The target is thioredoxin from Magnetofaba australis.

Target sequence: MPLTKAGLPAKCGRCNQTLPPTGPSVPIVIEQADFAEQTLNAYLPVLVDFWAPWCGPCRQMAPALDLLAQQMAGRLKVVKINTDENRSLANQFQIRSIPTLMLFNKGKLEATRSGALSEAQMRSWIVETFPFLEFDA

Starting minibinder sequence: DYDHIYRPDEDELTEEERRELARLKRNYARQKYLLEKRGASEEDFERLNRRFGRQMRRFFDRVEERKRRQ

Here is the predicted structure of the unmutated complex.
Amino acid sequence: MPLTKAGLPAKCGRCNQTLPPTGPSVPIVIEQADFAEQTLNAYLPVLVDFWAPWCGPCRQMAPALDLLAQQMAGRLKVVKINTDENRSLANQFQIRSIPTLMLFNKGKLEATRSGALSEAQMRSWIVETFPFLEFDA
Amino acid sequence: DYDHIYRPDEDELTEEERRELARLKRNYARQKYLLEKRGASEEDFERLNRRFGRQMRRFFDRVEERKRRQ
């Protein structure tokens, strides 16, 4: 299924496709200029991953983020911010280690975790922070 | 179980530490550019990133150790 420019699944005009709530099914890589629109003003809760390409733990965590974005399409949005290319944003949030994960909802930072998490750890942390979210099999 | 790389703010670094960090970053940028120019494989970029990641971890660990002694 093709994705929109914002990473949202395109709606098919024919039946039989899943018609999920609108939301990206892959992590979205963004920069400083897009942060407010893609995170603070997002309709969905947002998981933000602050990372860098040379960071081993960041790279090891990436497949878990891919799965999470797919499983939570329409319910939670995954955003990635390269800290080497976005120093002002990293400083604003006092990013002292990478990876650092942050959960936002309705423009408010609700939780922060430093260090790579497994898929299971991510799911537990997200549900603990946002009990209204559920993960479907 | 966490695994991460500590990153101090630049104002927490000594002048010598800032110069060393700048050297590490310049060398990484140069090596990345050379790989891009020759159309190097994804595996080559991964090796570069692992090497630079180790260099950065060692650098930041030394900075953190210095700060604890002060």
């Amino acid at each position: 299924m093709p994705l929109t420019k914002a990473g949202l699944p395109a709606k098919c005009g024919r039946c039989n496709q899943t018609l999920p709530p609108t939301g990206p099914s892959v992590p979205i890589v963004i920069e400083q200029a897009d942060f407010a629109e893609q995170t603070l003003n997002a309709y969905l809760p947002v998981l933000v991953d602050f990372w860098a390409p040379w960071c081993g733990p960041c790279r090891q965590m990436a497949p878990a983020l891919d799965l999470l974005a797919q499983q939570m399409a329409g319910r939670l949005k995954v955003v990635k911010i390269n800290t080497d290319e976005n120093r002002s944003l990293a400083n604003q949030f006092q990013i002292r280690s990478i990876p650092t994960l942050m959960l936002f909802n309705k423009g408010k930072l609700e939780a922060t975790r430093s260090g790579a998490l497994s898929e299971a750890q991510m799911r537990s942390w997200i549900v603990e922070t946002f009990p209204f979210l559920e993960f479907d099999a | 179980d966490y695994d991460h790389i500590y990153r101090p703010d630049e104002d927490e670094l000594t002048e010598e530490e800032r110069r060393e960090l700048a050297r590490l970053k310049r060398n990484y940028a140069r090596q990345k550019y050379l790989l891009e120019k020759r159309g190097a494989s994804e595996e080559d970029f991964e090796r570069l990133n692992r090497r630079f990641g180790r260099q950065m971890r060692r650098f930041f660990d030394r900075v953190e150790e210095r700060k604890r002694r002060q």

All structures and binding outcomes here are computed predictions, and none has been measured.

Is Arg7Ile/Phe52Ile neutral for binding? The binder's loop residue Arg7 hydrogen-bonds to target Thr83, pairs backbones with Arg96 and touches Ile98, while Phe52, in its second helix, rests on target Trp54.

No, it is predicted to be beneficial, and the variant becomes the running best. Ile7 keeps the backbone bond and the Ile98 contact, trading Thr83 for Trp54, which Ile52 also touches. A nonpolar side chain at 7 may suit these greasy neighbours, though either substitution could be responsible.

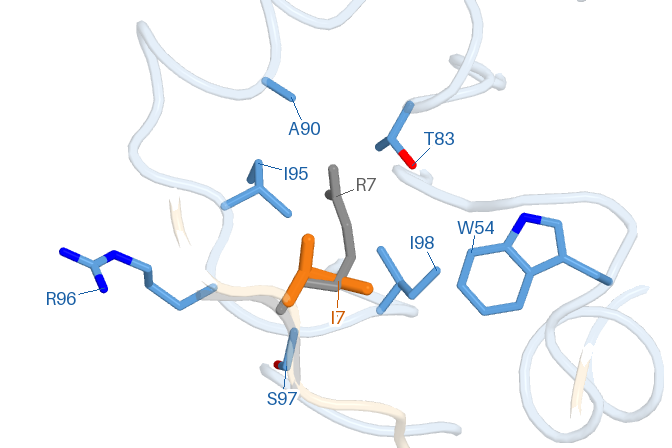
Arg7Ile near target Trp54, Arg96 and Ile98, with the old side chain gray, the new one orange and target residues blue. Throughout, dashed lines are the polar contacts of just the one model drawn; some don't hold up in repeat predictions, and the text doesn't count them.

What's the binding verdict on Lys25Asn/Asn49Met? Lys25, in the binder's first helix, sits near the like-charged target Arg87, and Asn49, in the second, lies against target Pro53 and Trp54.

Unfavorable: predicted binding is weaker, and the variant is dropped. Asn25 only grazes Arg87, and Met49 keeps both partners. Removing a repulsion would ordinarily help, so the contacts leave this loss unexplained.

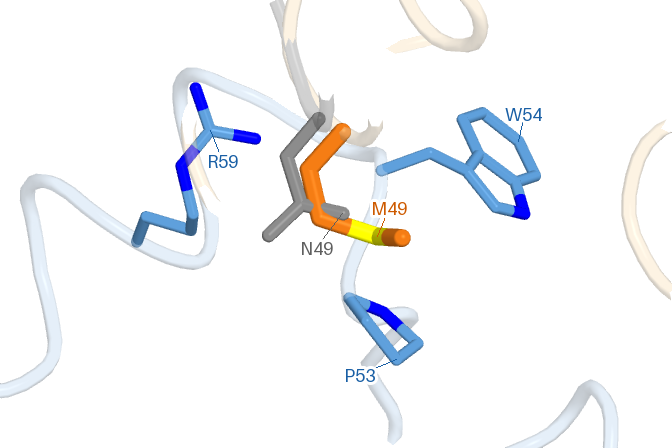
Asn49Met beside target Pro53, Trp54 and Arg59.

What would you expect from Ile5Thr/Glu46Asp? The binder's loop residue Ile5 covers target Trp54, Cys55 and Pro57 and pairs backbones with Ile98. Glu46, in the second helix, has no lasting target contact here.

Expect weaker binding, so neither substitution is kept. Thr5 retains the backbone bond and Trp54 but loses Cys55 and Pro57, while Asp46 finds no steady partner. Threonine is probably too small and polar for this patch.

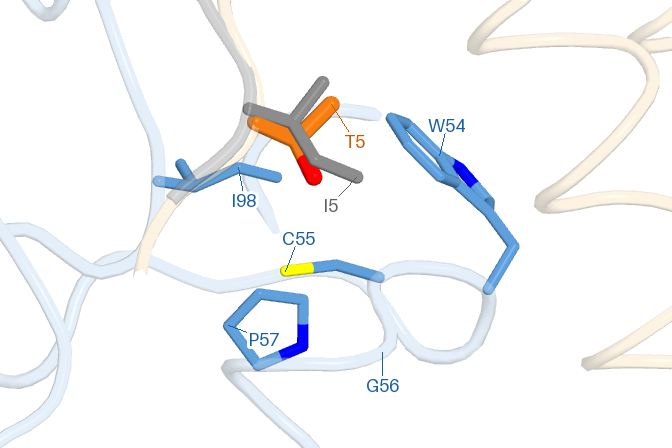
Ile5Thr beside target Trp54, Cys55, Pro57 and Ile98.

What's the binding outcome of Asp9Glu/Glu10Gln? In the binder's loop, Asp9 forms a salt bridge with target Arg96, and Glu10 forms one with target Arg87.

No meaningful shift is predicted, and the running best stands. Glu9 keeps its bridge and also leans on Arg96, whereas uncharged Gln10 merely brushes Arg87. The gain and the loss may cancel.

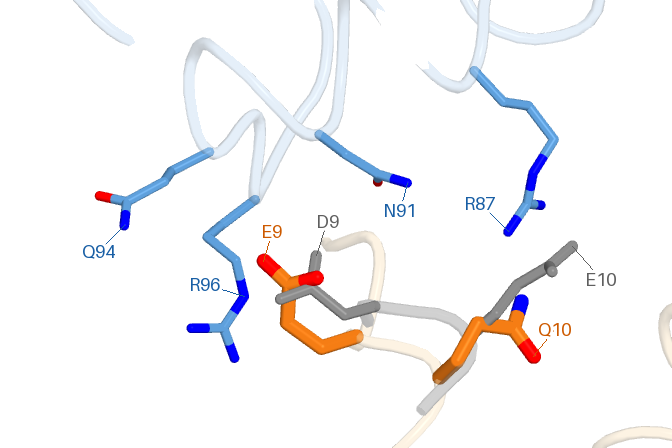
Asp9Glu/Glu10Gln near target Arg87 and Arg96.

Can you predict the consequence of Ile5Phe/Lys25Arg for target engagement? Binder Ile5 sits on target Trp54, Cys55 and Pro57, and binder Lys25 is close to target Arg87.

Engagement is predicted to be stronger, and both substitutions carry forward. Phe5 keeps those contacts and the backbone bond to target Ile98. Arg25 remains near Arg87 but adds a salt bridge to target Asp84. The broad aromatic ring, arginine's longer reach, or both could account for the gain.

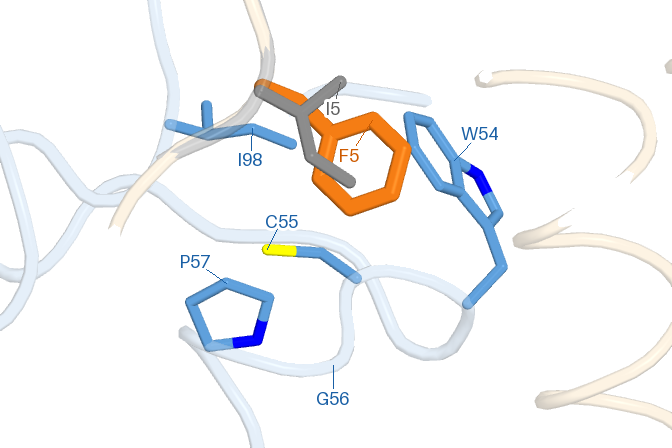
Ile5Phe against target Trp54, Cys55 and Pro57.

Does Tyr2Val/Phe5Trp damage binding, help it or leave it alone? In the binder's loop, Tyr2 just skims target Pro57, while Phe5 covers target Trp54, Cys55 and Pro57.

Modelled binding is stable, and the running best is unchanged. Val2 is just as peripheral, and Trp5 adds target Gly56, but binder Asp9 stops leaning on target Arg96. There seems to be room for a larger ring at 5, without clear benefit.

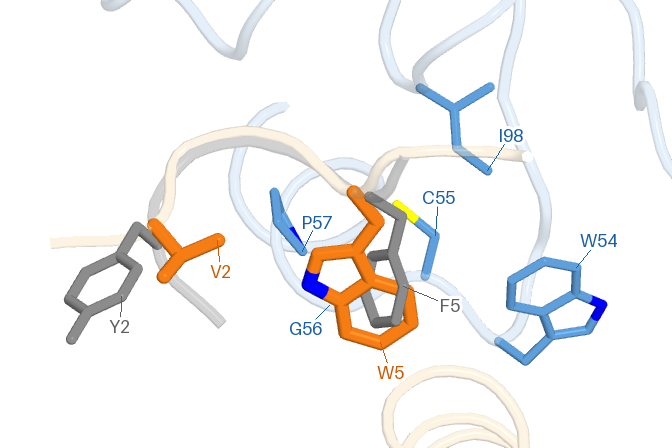
Tyr2Val/Phe5Trp with target Trp54, Cys55, Gly56 and Pro57.

Is Phe5Tyr/Tyr28Glu a neutral change? Binder Phe5 lies on target Trp54, Cys55 and Pro57, and Tyr28 meets the same Trp54 from the binder's first helix.

No, it is predicted to be highly detrimental and is discarded. Tyr5 preserves the contacts of Phe5, but Glu28 leaves Trp54 and puts a negative charge near target Asp84. Binder Lys32 also loses its salt bridge to target Glu85. Lost packing and charge repulsion at 28 look the likelier causes.

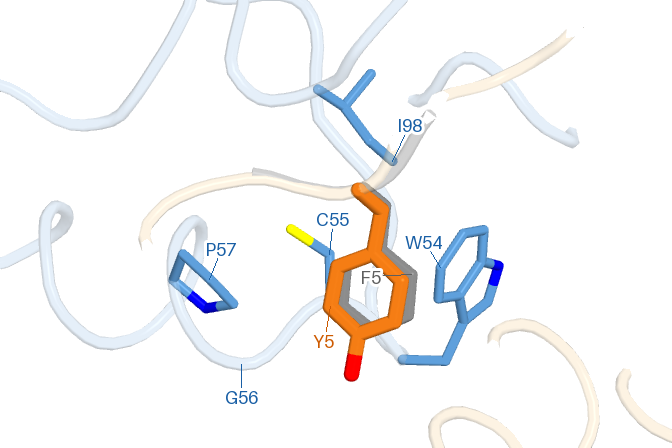
Phe5Tyr beside target Trp54, Cys55 and Pro57.

What's the verdict on Phe5Tyr/Met56Arg? Binder Phe5 occupies that same patch, and Met56, in the binder's second helix, touches target Trp54.

Indifferent: computed binding shows no real change, so the variant is not adopted. Tyr5 again holds the existing contacts, and Arg56 stays on Trp54 while bridging to target Asp84. The contacts don't explain why the extra bridge brings no net gain, but the result suggests Glu28 was the previous variant's main problem.

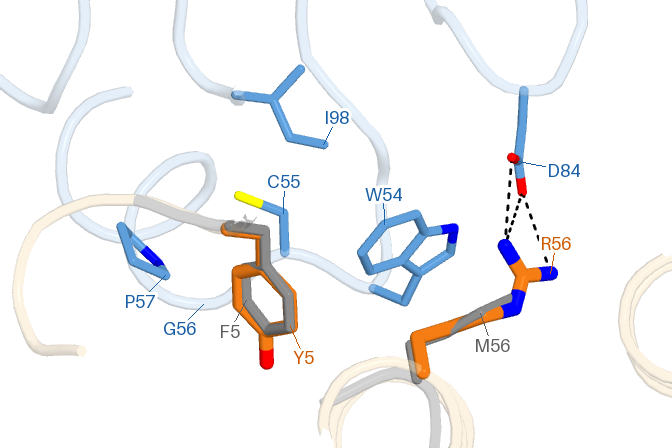
Phe5Tyr/Met56Arg with target Trp54, Pro57 and Asp84.

What would you expect if Met56Arg/Phe60Tyr were applied to the binder? Met56 and Phe60 both press on target Trp54 from the second helix.

Expect stronger binding, probably, and this becomes the running best. Arg56 touches Trp54 and bridges to target Asp84, Tyr60 hardly reaches Trp54, and binder Arg25 now nestles against Asp84. Arginine plausibly suits 56 by offering a long stem to the ring and a charged tip to the acid. It brought no gain alongside Tyr5, however, so either Tyr60 contributes or Tyr5 may have masked a benefit.

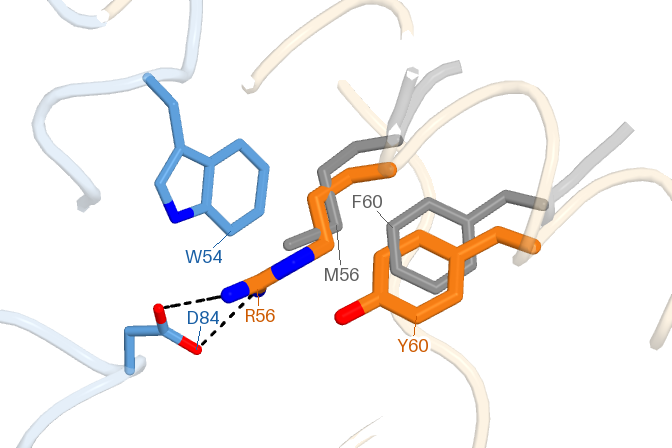
Met56Arg/Phe60Tyr near target Trp54 and Asp84.

What's the outcome of Asp3Tyr/Ile7Asp? In the binder's loop, Asp3 pairs backbones with target Ala116. Ile7 does so with target Arg96, while lying against Arg96, Ser97 and Ile98.

A large reduction in predicted binding rules the variant out. The binder shifts: Tyr3 takes up the contacts typical of position 5, and Asp7 hydrogen-bonds to target Asn91. Binder His4, Asp9 and Glu10 all lose interactions. A charge at the nonpolar position 7, a competing ring at 3, or both may pull the loop out of register.

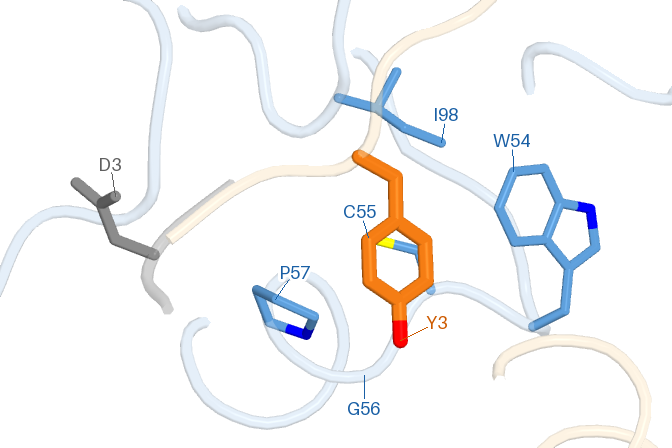
Asp3Tyr near target Trp54, Cys55 and Pro57, with the old binder laid onto the new pose.

What do you predict Asp1Arg/Arg56Asn does to engagement? Asp1, at the binder's tip, has no steady partner, while binder Arg56 touches target Trp54 and bridges to Asp84.

Engagement is predicted to be much weaker, and the running best stays. Arg1 remains unpartnered. Asn56 still touches Trp54 but loses the bridge, and binder Arg25 loses its hold on Asp84 too. Giving up both bridges to that acid is the likely cost.

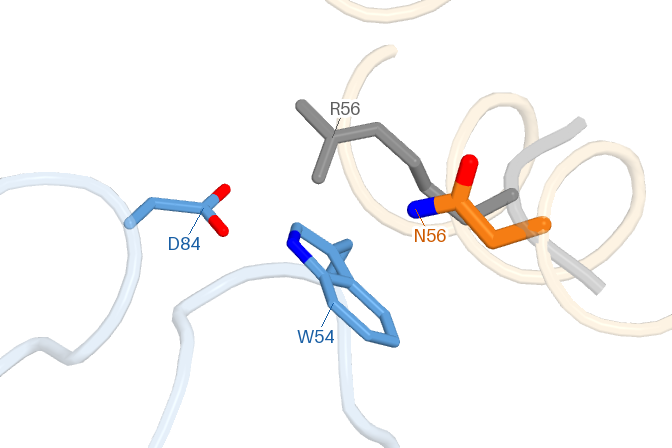
Arg56Asn beside target Trp54 and Asp84.

How would you assess Tyr28Val/Gly53Phe? Binder Tyr28 rests on target Trp54, which Gly53, in the binder's second helix, scarcely contacts.

Modelled binding suffers badly, and the variant is set aside. Val28 has no stable contact, although Phe53 reaches Trp54 and binder Asn49 gains a hydrogen bond to the backbone of target Pro53. Binder Phe5 and Arg25 lose packing against target Cys55 and Asp84, respectively. Valine may be too short, and the added bulk at 53 may disturb the fit.

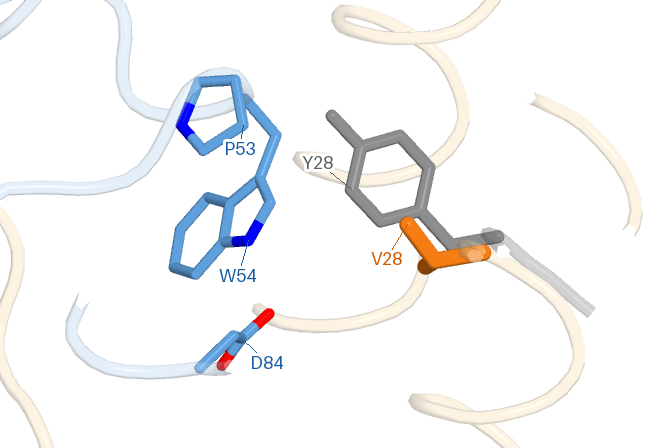
Tyr28Val near target Pro53, Trp54 and Asp84.

Is Asp1Val/His4Phe neutral as far as binding goes? In the binder's loop, Asp1 makes no lasting contact and His4 lies against target Ser97.

No, it is predicted to be strongly detrimental and is not kept. The binder can no longer be placed reliably, so there are no trustworthy contacts to explain why. Perhaps two new hydrophobic side chains change how the loop settles.

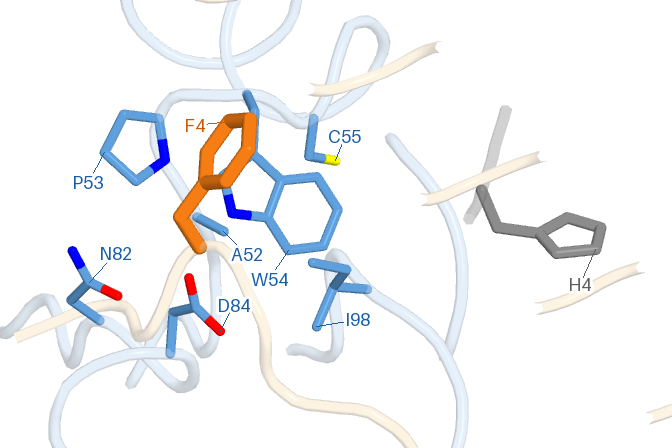
His4Phe near target Pro53, Trp54 and Asp84, with the variant laid onto the earlier design's pose.

What's the binding verdict on Asp3Gln/Asn49Phe? Binder Asp3 shares a backbone hydrogen bond with target Ala116, and binder Asn49 touches target Pro53 and Trp54.

Unfavorable: computed binding weakens, and the running best holds. Gln3 keeps the bond, while Phe49 retains Pro53 but exchanges Trp54 for target Arg59. Binder Phe5 gains packing against target Ile98, and binder Arg25 loses it against target Asp84. Both variants with a larger nonpolar residue at 49 fare worse, hinting that a small polar one fits better, though neither isolates it.

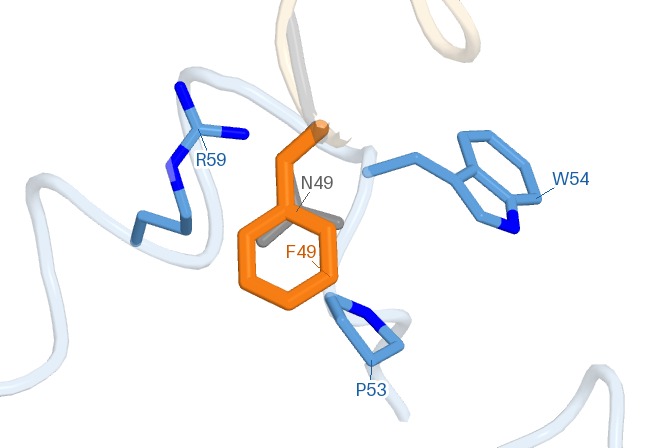
Asn49Phe among target Pro53, Trp54 and Arg59.

What would you expect of Glu10Asp/Arg25Lys? Binder Glu10 bridges to target Arg87, while binder Arg25 lies against target Asp84 and Arg87 and bridges to the former.

Expect weaker binding, so the variant is dropped. Both bridges survive, and Asp10 also leans on Arg87, but Lys25 lacks arginine's close packing. Binder Tyr6 and Glu12 gain contacts with target Arg96. Arginine's broad, flat tip may supply something that charge alone cannot.

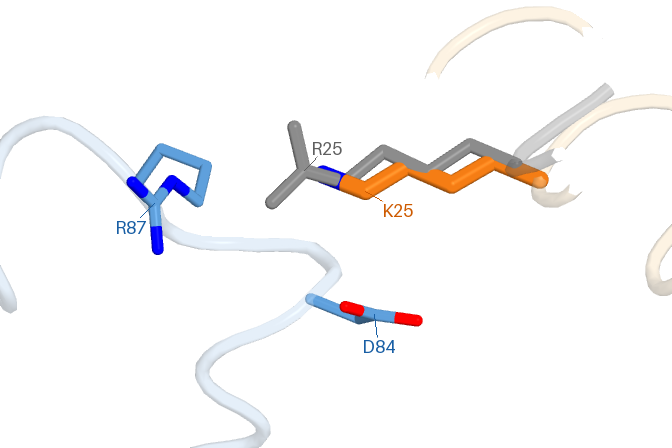
Arg25Lys beside target Asp84 and Arg87.

What's the binding outcome of Tyr2Ile/Ile7Ser? Binder Tyr2 grazes target Pro57, and binder Ile7 lies along target Arg96, Ser97 and Ile98, pairing backbones with Arg96.

A steep reduction is predicted, and neither substitution is retained. No dependable binding position emerges. Since position 2 tolerated valine in an earlier variant, the likelier cause is that small, polar serine fails to anchor the loop at 7.

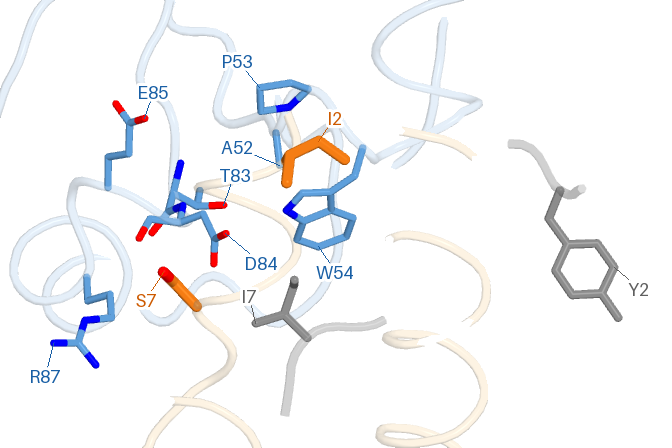
Tyr2Ile/Ile7Ser with target Trp54, Thr83 and Asp84, the variant laid onto the earlier design's pose.

What consequence do you predict for Asp3Glu/Arg25Asn? Binder Asp3 bonds to the backbone of target Ala116, and binder Arg25 contacts target Arg87 while bridging to Asp84.

Predicted engagement is far weaker, leaving the running best in place. Glu3 keeps its bond and adds target Pro57, but Asn25 loses Asp84 and only brushes Arg87. Binder Tyr2 picks up target Gly115, while binder Ile7 loses packing against target Arg96. The missing charge and reach at 25 probably matter most.

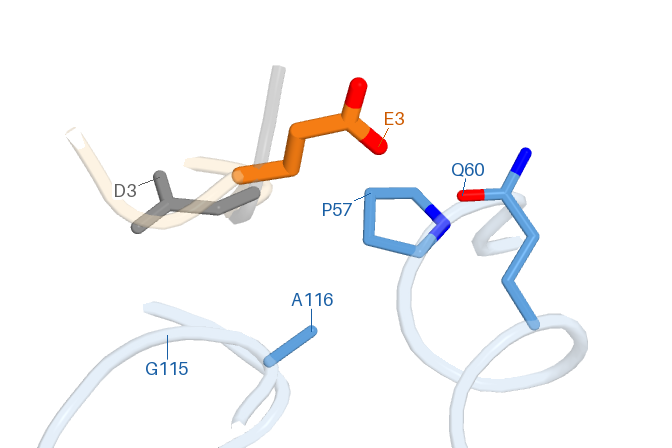
Asp3Glu near target Pro57, Gly115 and Ala116.

Does Phe5Ile/Tyr28Arg harm binding, improve it or neither? Binder Phe5 now rests on target Trp54 and Cys55 and pairs backbones with Ile98, and binder Tyr28 touches Trp54.

Modelled binding suffers, and the variant is not adopted. Ile5 keeps those contacts and adds target Pro57, while Arg28 moves from Trp54 to target Pro53. Binder Arg25 loses packing against target Asp84, and binder Lys32 its bridge to target Glu85. Losing the ring at 28 is a plausible cause, though the return to Ile5 may contribute.

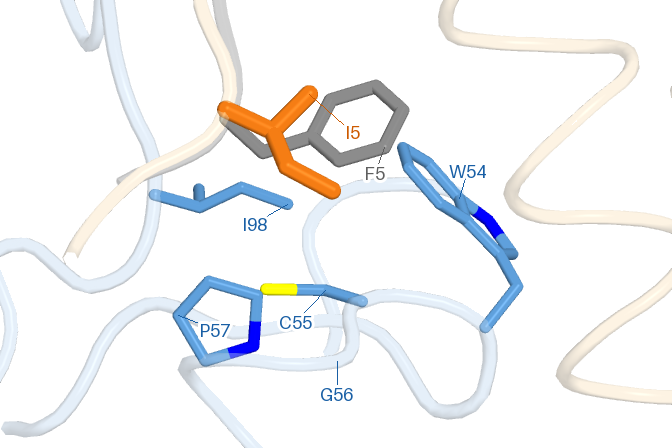
Phe5Ile against target Trp54, Cys55 and Pro57.

Which design is best overall? It carries Ile5Phe/Arg7Ile/Lys25Arg/Phe52Ile/Met56Arg/Phe60Tyr, is predicted to bind far better than the start, and has a confidently modelled interface.

Its sequence: DYDHFYIPDEDELTEEERRELARLRRNYARQKYLLEKRGASEEDFERLNRRIGRQRRRFYDRVEERKRRQ

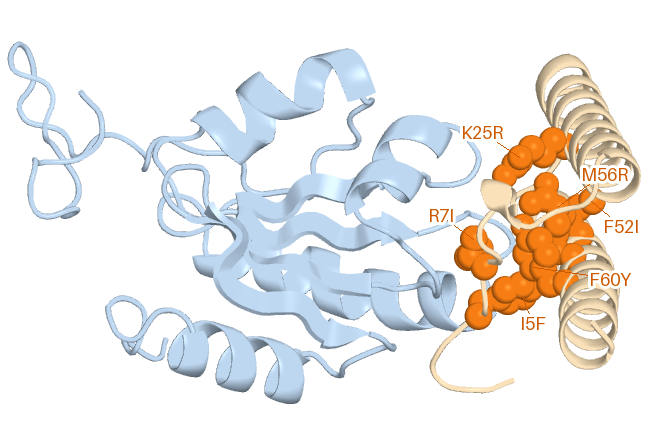
The whole final complex, with the target pale blue, the binder pale orange and side chains that differ from the start as orange spheres.

What does this target want from a binder? Substitutions came in pairs, so individual roles are inferred, but the predictions favor surrounding target Trp54 with an aromatic ring at binder position 5, tyrosine at 28, a compact asparagine at 49 and a nonpolar residue at 52. They favor a loop whose positions 3, 5 and 7 pair backbones with target Ala116, Ile98 and Arg96, with isoleucine at 7 and histidine retained at 4.

They also favor arginines at binder positions 25 and 56, combining packing with salt bridges to target Asp84. Around these, binder Asp9, Glu10, Lys32 and Glu46 complement target Arg96, Arg87, Glu85 and Arg59, respectively. The predictions disfavor small polar residues at 5 or 7, shorter replacements for either arginine, bulky nonpolar residues at 49, and giving up Tyr28, whether for a short side chain, an arginine or an acid facing target Asp84.